The target is the bacterial cell filamentation protein Fic, or possibly a single domain of it. The binding site is formed by a loop and helix near its N-terminus, together with a largely nonpolar stretch of a later helix.

The target sequence is: MNIHFLTLSEVLLILEDQIRNYGGLYGVRDLNLLSSAINMPQSSFQGEYLHKTIPAMAATYVYHICQNHPFIDGNKRVALASSLVFLAINGYAFNCPGEIVYKEIIAVAKGEIKKEELIKYYKKYSKKK

The binder is a nanobody, which starts as: DVQLVESGGGSVQAGGSLRLSCAASGKTDSIASMGWFRQAPGKEREGVAAGVIGVDFRYYADSVKGRFTVSLDNAENTVYLQMNSLKPEDTALYYCAAGRRILGTGRSDDEYYYWGQGTQVTVSS

Predicted complex (target, then binder):
């Protein structure tokens, strides 16, 4: 299986878009925390991915970007947009209204839901095209 | 294979507007992003604007921000470029491009990029 993970350059373009359209200060607060967050979806152990499905990997972008808070502004929006771009470039669509998804992202950012709960959410609403 | 067909090019005076469209057909399952590049005579091809199908994310070159708007029709696999406040320096051959990755990152995976034949945009003073 050839999985197309996001690059640092792609995530930074997403940040630029989110700041341009929704405001805030453009910037990376912690590059190491950013790199850690965007590498988590492809993390492996003994030659196998820790996250076994494309929807699970997409949820992992959200969780770790929100938890690591690597940007000055736009962490929640970049987390969401990154997950949607990741799904799209891997042949998946996300079928959930944006306001509902954003409430889940806020809950993740507040520590109110666990990573596994977010993974279940993404598995429910991600459909292979 | 994927085929891209551009339309909407033409001649316009400075300050005018044009709307380009590009429809993708064939095995479009491999397409996640669509966008526009342009090449003026004697210059390198440059990214203009792009988006990801099904995602509220759009990328613009600095030279066209605020004047050009890219939009995507997910149901039709079609990308549009609305070009307003056109300047003579916007004169170029405009190419539609489609692929699996975000267009305009400066690096391409050539096995995933498809290109149209281009449509000419000419802006006179």
């Amino acid at each position: 299986m050839n999985i197309h993970f996001l690059t640092l350059s792609e995530v930074l373009l997403i940040l630029e878009d989110q700041i341009r359209n929704y405001g805030g200060l453009y910037g990376v607060r912690d590059l190491n925390l950013l790199s850690s967050a965007i590498n988590m979806p492809q993390s492996s152990f003994q030659g196998e991915y820790l996250h076994k499905t494309i929807p699970a990997m997409a949820a992992t972008y959200v969780y770790h970007i929100c938890q690591n808070h690597p940007f000055i502004d736009g962490n929640k929006r970049v987390a969401l947009a990154s997950s949607l771009v990741f799904l799209a470039i891997n042949g998946y669509a996300f079928n959930c209204p944006g306001e509902i998804v954003y409430k889940e992202i806020i809950a993740v950012a507040k520590g109110e839901i666990k990573k596994e709960e977010l993974i279940k959410y993404y598995k429910k609403y991600s459909k292979k095209k | 294979d994927v085929q891209l067909v551009e339309s909407g090019g033409g001649s316009v005076q400075a300050g005018g507007s044009l709307r380009l469209s590009c429809a993708a057909s064939g095995k479009t399952d491999s397409i996640a992003s669509m966008g526009w590049f342009r090449q003026a005579p004697g210059k390198e091809r440059e990214g203009v604007a792009a988006g990801v199908i099904g995602v509220d994310f759009r990328y613009y070159a600095d030279s066209v921000k605020g004047r050009f708007t890219v939009s995507l029709d997910n149901a039709e696999n079609t990308v549009y470029l609305q070009m307003n406040s056109l300047k003579p320096e916007d004169t170029a051959l405009y190419y539609c491009a489609a692929g699996r990755r975000i267009l305009g990152t400066g690096r391409s995976d050539d096995e995933y990029y498809y290109w149209g034949q281009g449509t000419q945009v000419t802006v006179s003073s």

None of these nanobodies has been made or assayed, so every structure and outcome here is computed. Numbering runs sequentially along each chain rather than following an antibody scheme.

In the starting model, the binder's CDR2 loop lies against the target's Leu13, Ile14, Asp17 and Leu84. CDR3 meets the target around His4, Phe5, Glu10 and Val85, while CDR1 reaches Ala88 and Ile89. All mutations are in the binder. Each variant is built on the best design so far, called the reference, and compared with it.

The predicted grip of the Ile102Arg variant on the target loosens. In the reference, this CDR3 isoleucine rests against the target's Glu10 and Val85, whereas arginine only grazes Ile89. The binder shifts and gains a few contacts elsewhere, but its Arg101 loses both a salt bridge to the target's Glu10 and a hydrogen bond to the backbone of Phe5. A positive charge near a glutamate can look attractive, yet this spot seems better suited to a compact nonpolar group.

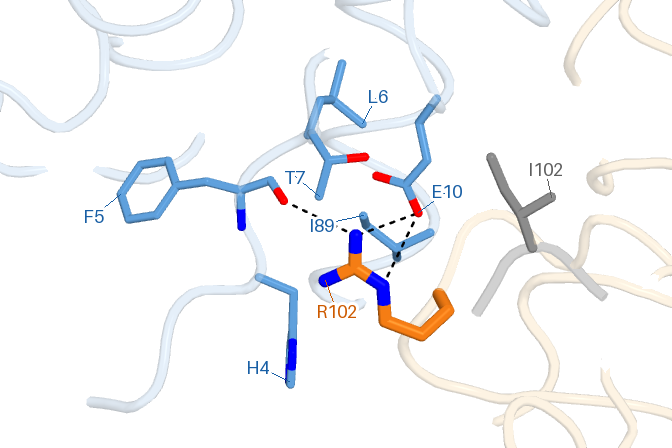
Ile102Arg near the target's Glu10 and Ile89, with the old binder laid onto the new pose, the old side chain in gray, the new one in orange and target residues in blue. The close-ups each come from a single predicted structure, whose polar contacts are dashed; the discussion ignores those that don't recur across predictions.

Phe57Leu makes predicted binding essentially no different. The CDR2 phenylalanine covers the target's Leu13, Ile14 and Asp17, and the smaller leucine keeps the latter two. An aromatic ring therefore appears dispensable when a suitable hydrophobic side chain replaces it. With nothing gained, the reference keeps phenylalanine.

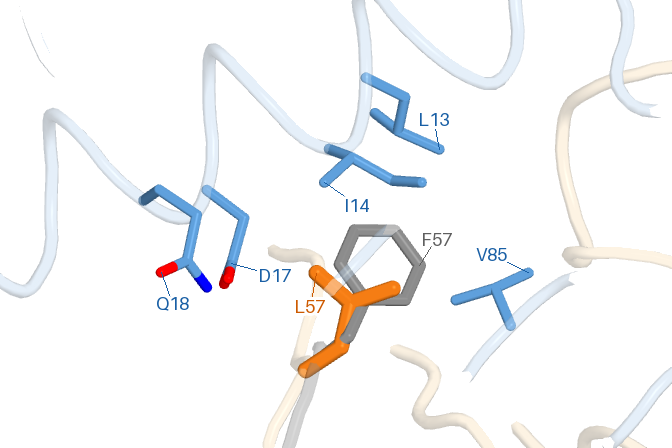
Phe57Leu beside the target's Leu13, Ile14 and Asp17.

The computed effect of Val55Met with Phe57Lys, judged against the reference, is a large reduction in binding. These CDR2 positions normally meet the target's Leu84 and the patch around Ile14. The variant has no reliable placement on the target, so its new contacts are unknown. Either a longer side chain at 55 or a charge at 57 could be responsible.

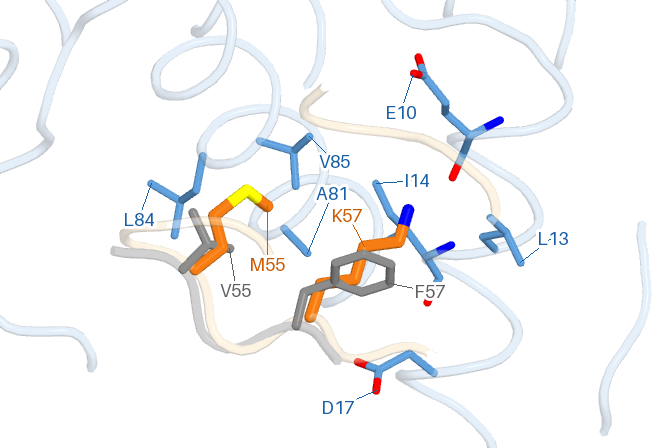
Val55Met and Phe57Lys laid onto the reference pose, near the target's Leu13, Ile14 and Leu84.

Under Val55Leu, the interface is expected to become much weaker. The valine's contact with the target's Leu84 gives way to an uncertain binding mode. Since leucine is also hydrophobic, shape is the likely problem: it is longer and branches farther from the backbone. The methionine result is consistent with limited room here.

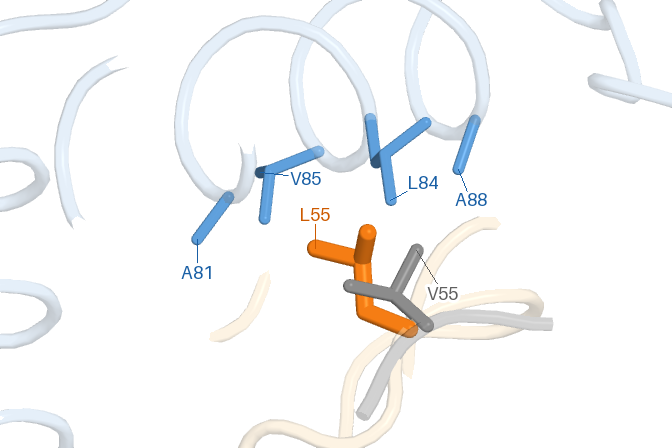
Val55Leu laid onto the reference pose, beside the target's Ala81, Leu84, Val85 and Ala88.

The variant combining Ile53Arg and Ser108Asp shows greatly reduced binding in the model. The CDR2 isoleucine only brushes the target's Ala88, and the CDR3 serine has no consistent partner, yet the variant cannot be placed with confidence. The contacts do not explain this, although new charges might disturb the loops themselves.

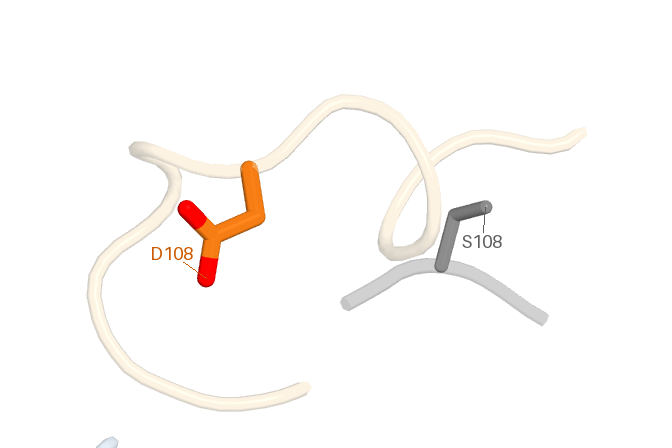
Ser108Asp laid onto the reference pose, with no target residue close enough to be drawn.

With Phe57Tyr and Arg101Tyr together, the modelled grip loosens sharply, and no dependable complex emerges. The first mutation adds a hydroxyl to the ring lying over the target's Leu13, Ile14 and Asp17. The second removes the CDR3 charge that pairs with the target's Glu10. Both are plausible costs, and this variant cannot separate them.

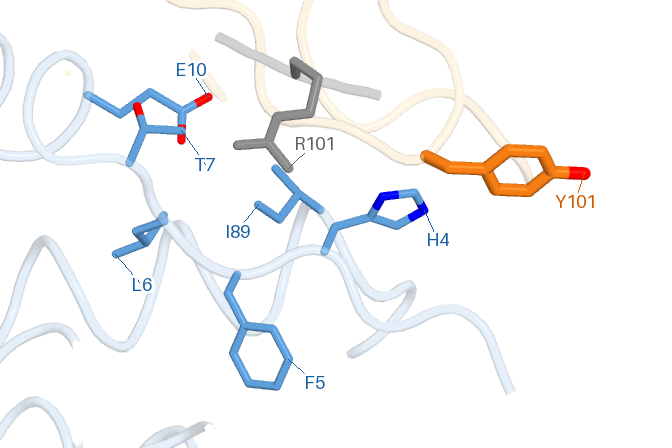
Arg101Tyr laid onto the reference pose, near the target's Phe5 and Glu10.

Phe57Leu combined with Arg58Ile makes predicted binding far weaker, leaving the binder's position unresolved. Leucine alone is tolerated at 57, so suspicion falls on Arg58Ile or on the combination. In the reference, this CDR2 arginine makes backbone hydrogen bonds with the target's Asp17 and Arg20. Isoleucine branches right next to the main chain and may disfavor the conformation those bonds need.

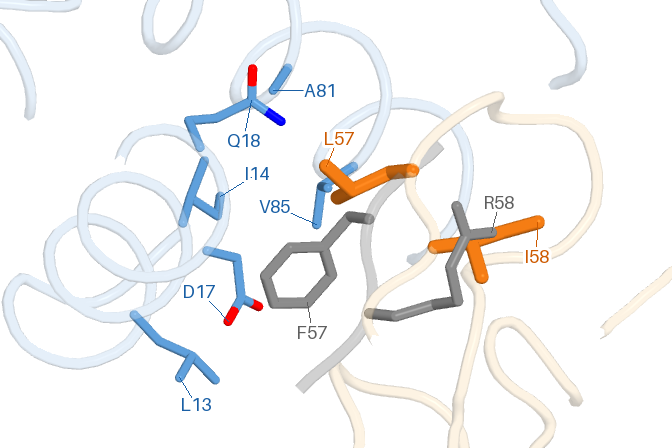
Phe57Leu and Arg58Ile, with the target's Leu13, Ile14, Asp17 and Gln18.

The predicted effect of Arg100Leu on binding is a steep reduction. This CDR3 arginine has only slight contact with the target's His4 and Ile89, but with leucine the model finds no convincing arrangement. Such light contacts hardly account for the loss. Arginine's reach or hydrogen bonding may matter more than they suggest.

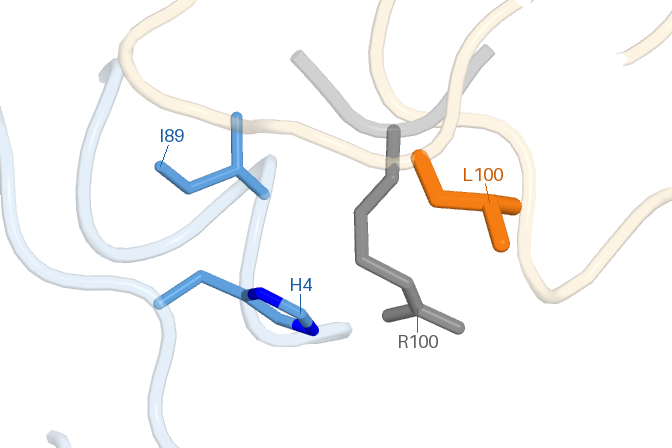
Arg100Leu laid onto the reference pose, near the target's His4 and Ile89.

Under Arg101Asn, the computed interface becomes far weaker, with no trustworthy pose. Arginine here links the target's Phe5 backbone and Glu10 side chain through a hydrogen bond and a salt bridge. Asparagine can form hydrogen bonds, but it is short and uncharged. Polarity alone is apparently insufficient, which also fits the earlier tyrosine variant.

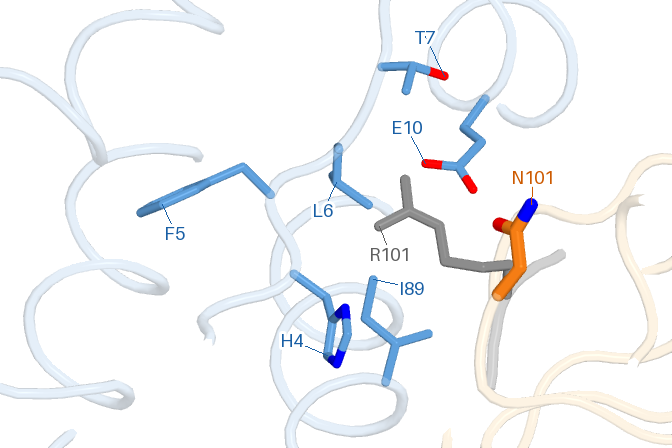
Arg101Asn laid onto the reference pose, near the target's Phe5 and Glu10.

The Phe57Gln variant shows much poorer predicted binding and does not settle into a defined position. Glutamine is roughly the size of the tolerated leucine but ends in a polar amide. That comparison suggests the target's patch at Leu13 and Ile14 needs nonpolar cover, despite the neighboring Asp17.

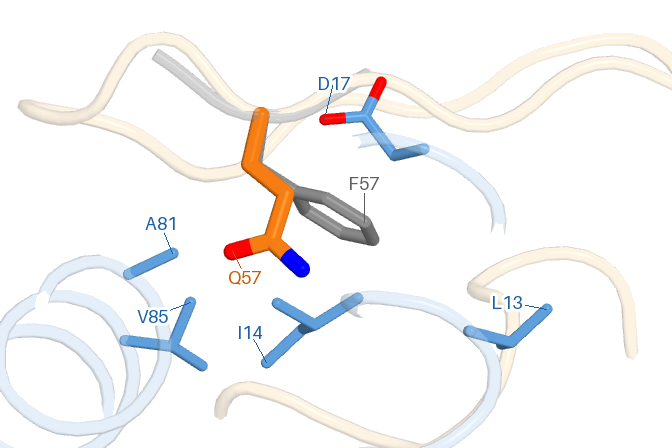
Phe57Gln laid onto the reference pose, beside the target's Leu13, Ile14 and Asp17.

The grip of the variant carrying Ala32Val and Val52Met is predicted to loosen greatly. The CDR1 alanine sits against the target's Ala88 and Ile89, while the CDR2 valine lightly touches Val85 and Ala88. Both replacements add bulk facing the same helix. Crowding is a reasonable inference, but without a credible structure or single mutants, neither can be blamed individually.

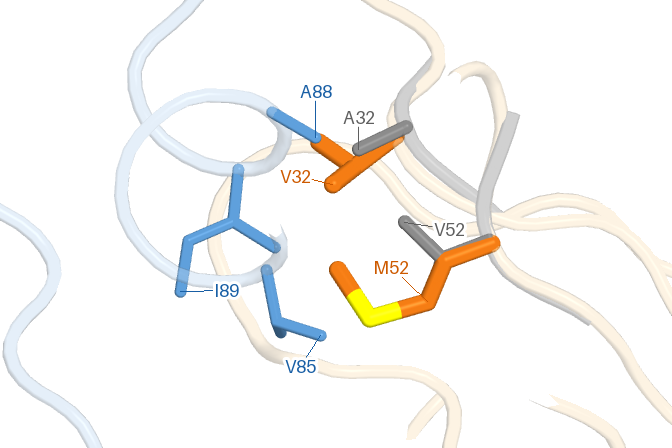
Ala32Val and Val52Met laid onto the reference pose, facing the target's Val85, Ala88 and Ile89.

Phe57Trp with Tyr59Asn makes modelled binding much weaker, and the docking becomes uncertain. Both original CDR2 rings contact the target's Leu13. Tryptophan may be too large for the space at 57, while asparagine removes the ring at 59. Their separate contributions are unknown.

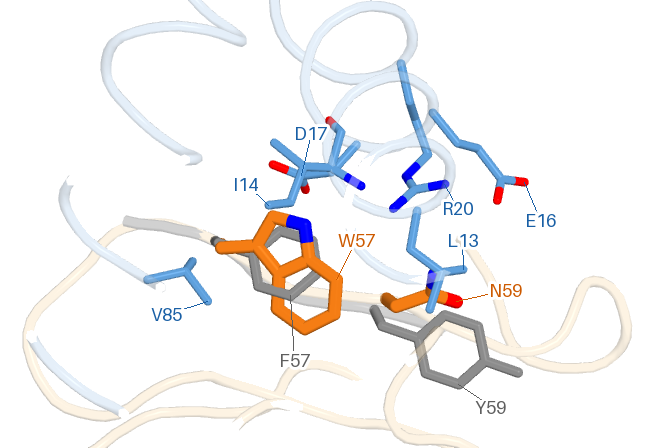
Phe57Trp and Tyr59Asn laid onto the reference pose, near the target's Leu13, Ile14 and Asp17.

The effect of Thr105Ser on predicted binding is a large improvement. The CDR3 threonine leans against the target's Glu10, whereas serine makes a backbone hydrogen bond with Ser9. Over in CDR2, the binder's Asp56 gains a backbone hydrogen bond with the target's Gln18 and closer contact with Tyr22. Removing one methyl group may let the loop relax and the whole binder seat better. This variant becomes the reference.

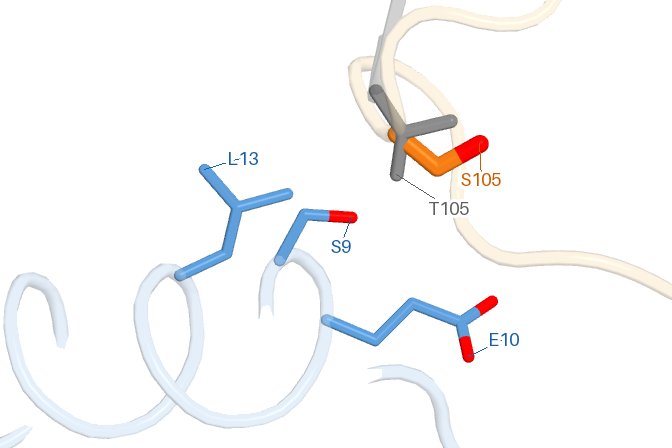
Thr105Ser beside the target's Ser9, Glu10 and Leu13.

Under Tyr59Thr and Arg107Ser together, the interface is expected to become stronger. Position 59 gives up its contact with the target's Leu13 and just reaches Arg20. In CDR3, an arginine with no stable partner becomes a serine that skims the target's Thr7 and Glu10. The binder's Arg100 also loses some nonpolar contact with the target's Ile89. These contacts offer no clear explanation, though smaller side chains may ease the fit. Neither mutation can take sole credit, and both join Ser105 in the new reference.

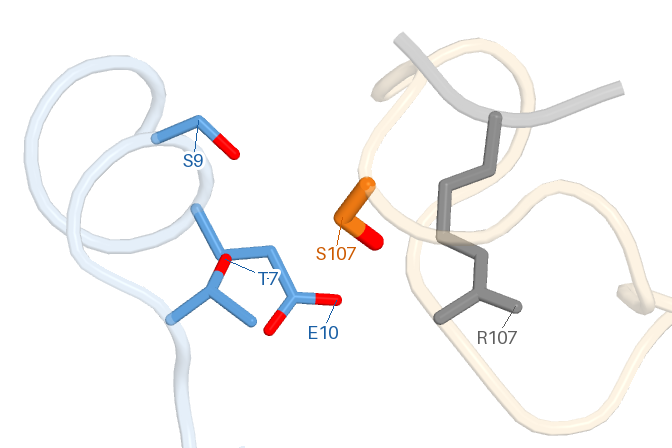
Arg107Ser near the target's Thr7, Ser9 and Glu10, with the old binder laid onto the new pose.

The Phe57Thr variant shows greatly reduced computed binding, with no well-defined complex. Threonine is small and partly polar, so it probably cannot cover the target's Leu13, Ile14 and Asp17 as the ring does. This agrees with the glutamine result.

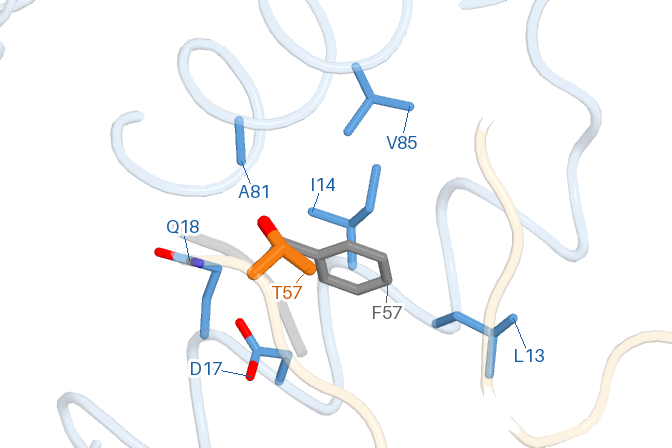
Phe57Thr laid onto the reference pose, beside the target's Leu13, Ile14 and Asp17.

With Ile31Val and Thr59Tyr, the predicted grip loosens. The CDR1 isoleucine has no lasting target contact, and valine makes only a glancing one with Lys129. The restored tyrosine again meets the target's Leu13, and the binder's Arg100 regains its contact with Ile89. More contact evidently need not mean a better design. The result hints that threonine is preferable at 59, but the accompanying mutation leaves that open.

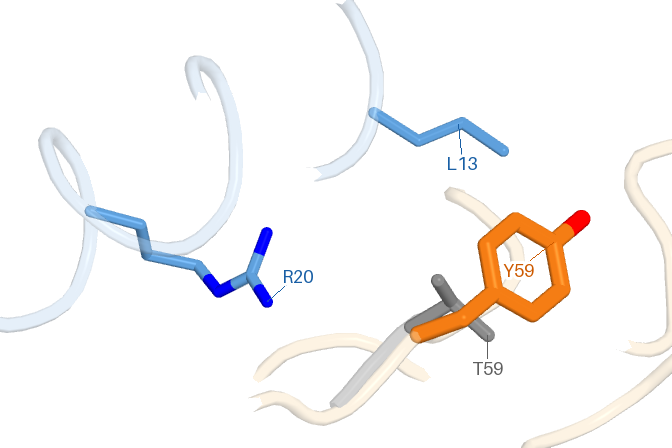
Thr59Tyr near the target's Leu13 and Arg20.

Phe57Ile with Ser107Gln makes predicted binding far weaker. Isoleucine keeps the target's Ile14 and Asp17, but trades Leu13 for Ala81 and Val85. Glutamine loses the serine's light contacts with the target's Thr7 and Glu10. Although a few contacts appear elsewhere, three others go: the binder's Ala32 with the target's Ala88, Val55 with Val85, and the Asp56 backbone bond with Gln18. Either mutation might be unsettling the fit, and the reference stands.

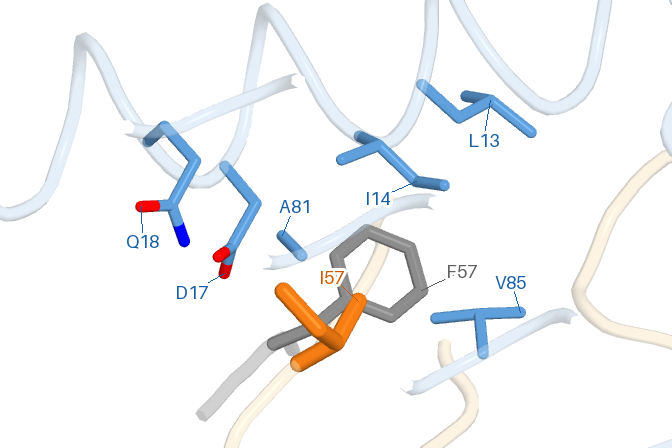
Phe57Ile among the target's Leu13, Ile14, Asp17, Ala81 and Val85.

The best design overall carries Tyr59Thr, Thr105Ser and Arg107Ser. It has a confidently modelled interface and is predicted to bind far better than the starting nanobody.

Its sequence is: DVQLVESGGGSVQAGGSLRLSCAASGKTDSIASMGWFRQAPGKEREGVAAGVIGVDFRTYADSVKGRFTVSLDNAENTVYLQMNSLKPEDTALYYCAAGRRILGSGSSDDEYYYWGQGTQVTVSS

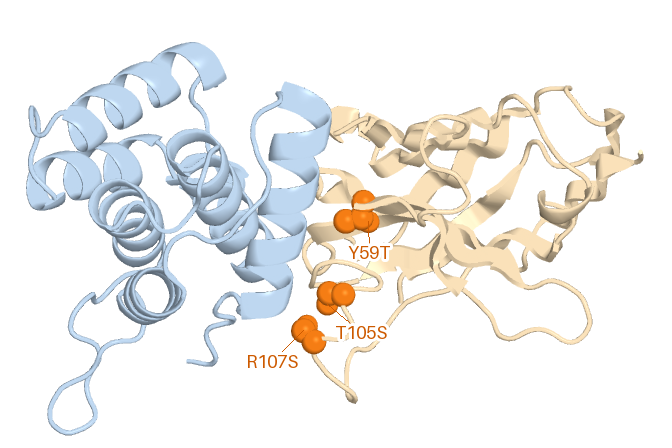
The whole final complex, with the target in pale blue, the binder in pale orange and the side chains that differ from the start as orange spheres.

For this target, the predictions favor a closely fitted nonpolar center. The binder's position 57 needs a hydrophobic side chain over the target's Ile14 and its neighbors, with phenylalanine or leucine both serving. Valine at 55 and isoleucine at 102 suit the surface around the target's Leu84 and Val85, and alanine at 32 fits against Ala88 and Ile89.

Around that center, the models favor keeping the polar anchors. The binder's Arg101 ties into the target's Phe5 backbone and Glu10, and in the final model Arg100 rests against His4 and hydrogen bonds to the Ile89 backbone. The binder's Asp56 bonds with the target's Gln18 and Tyr22, and its Arg58 with Asp17 and Arg20. Small hydroxyl-bearing residues are favored at the edges, most clearly serine at 105, and as a pair, threonine at 59 with serine at 107. The predictions argue against polar side chains at 57, extra length at 55, arginine at 102, and replacing the arginines at 100 and 101 with shorter, uncharged residues.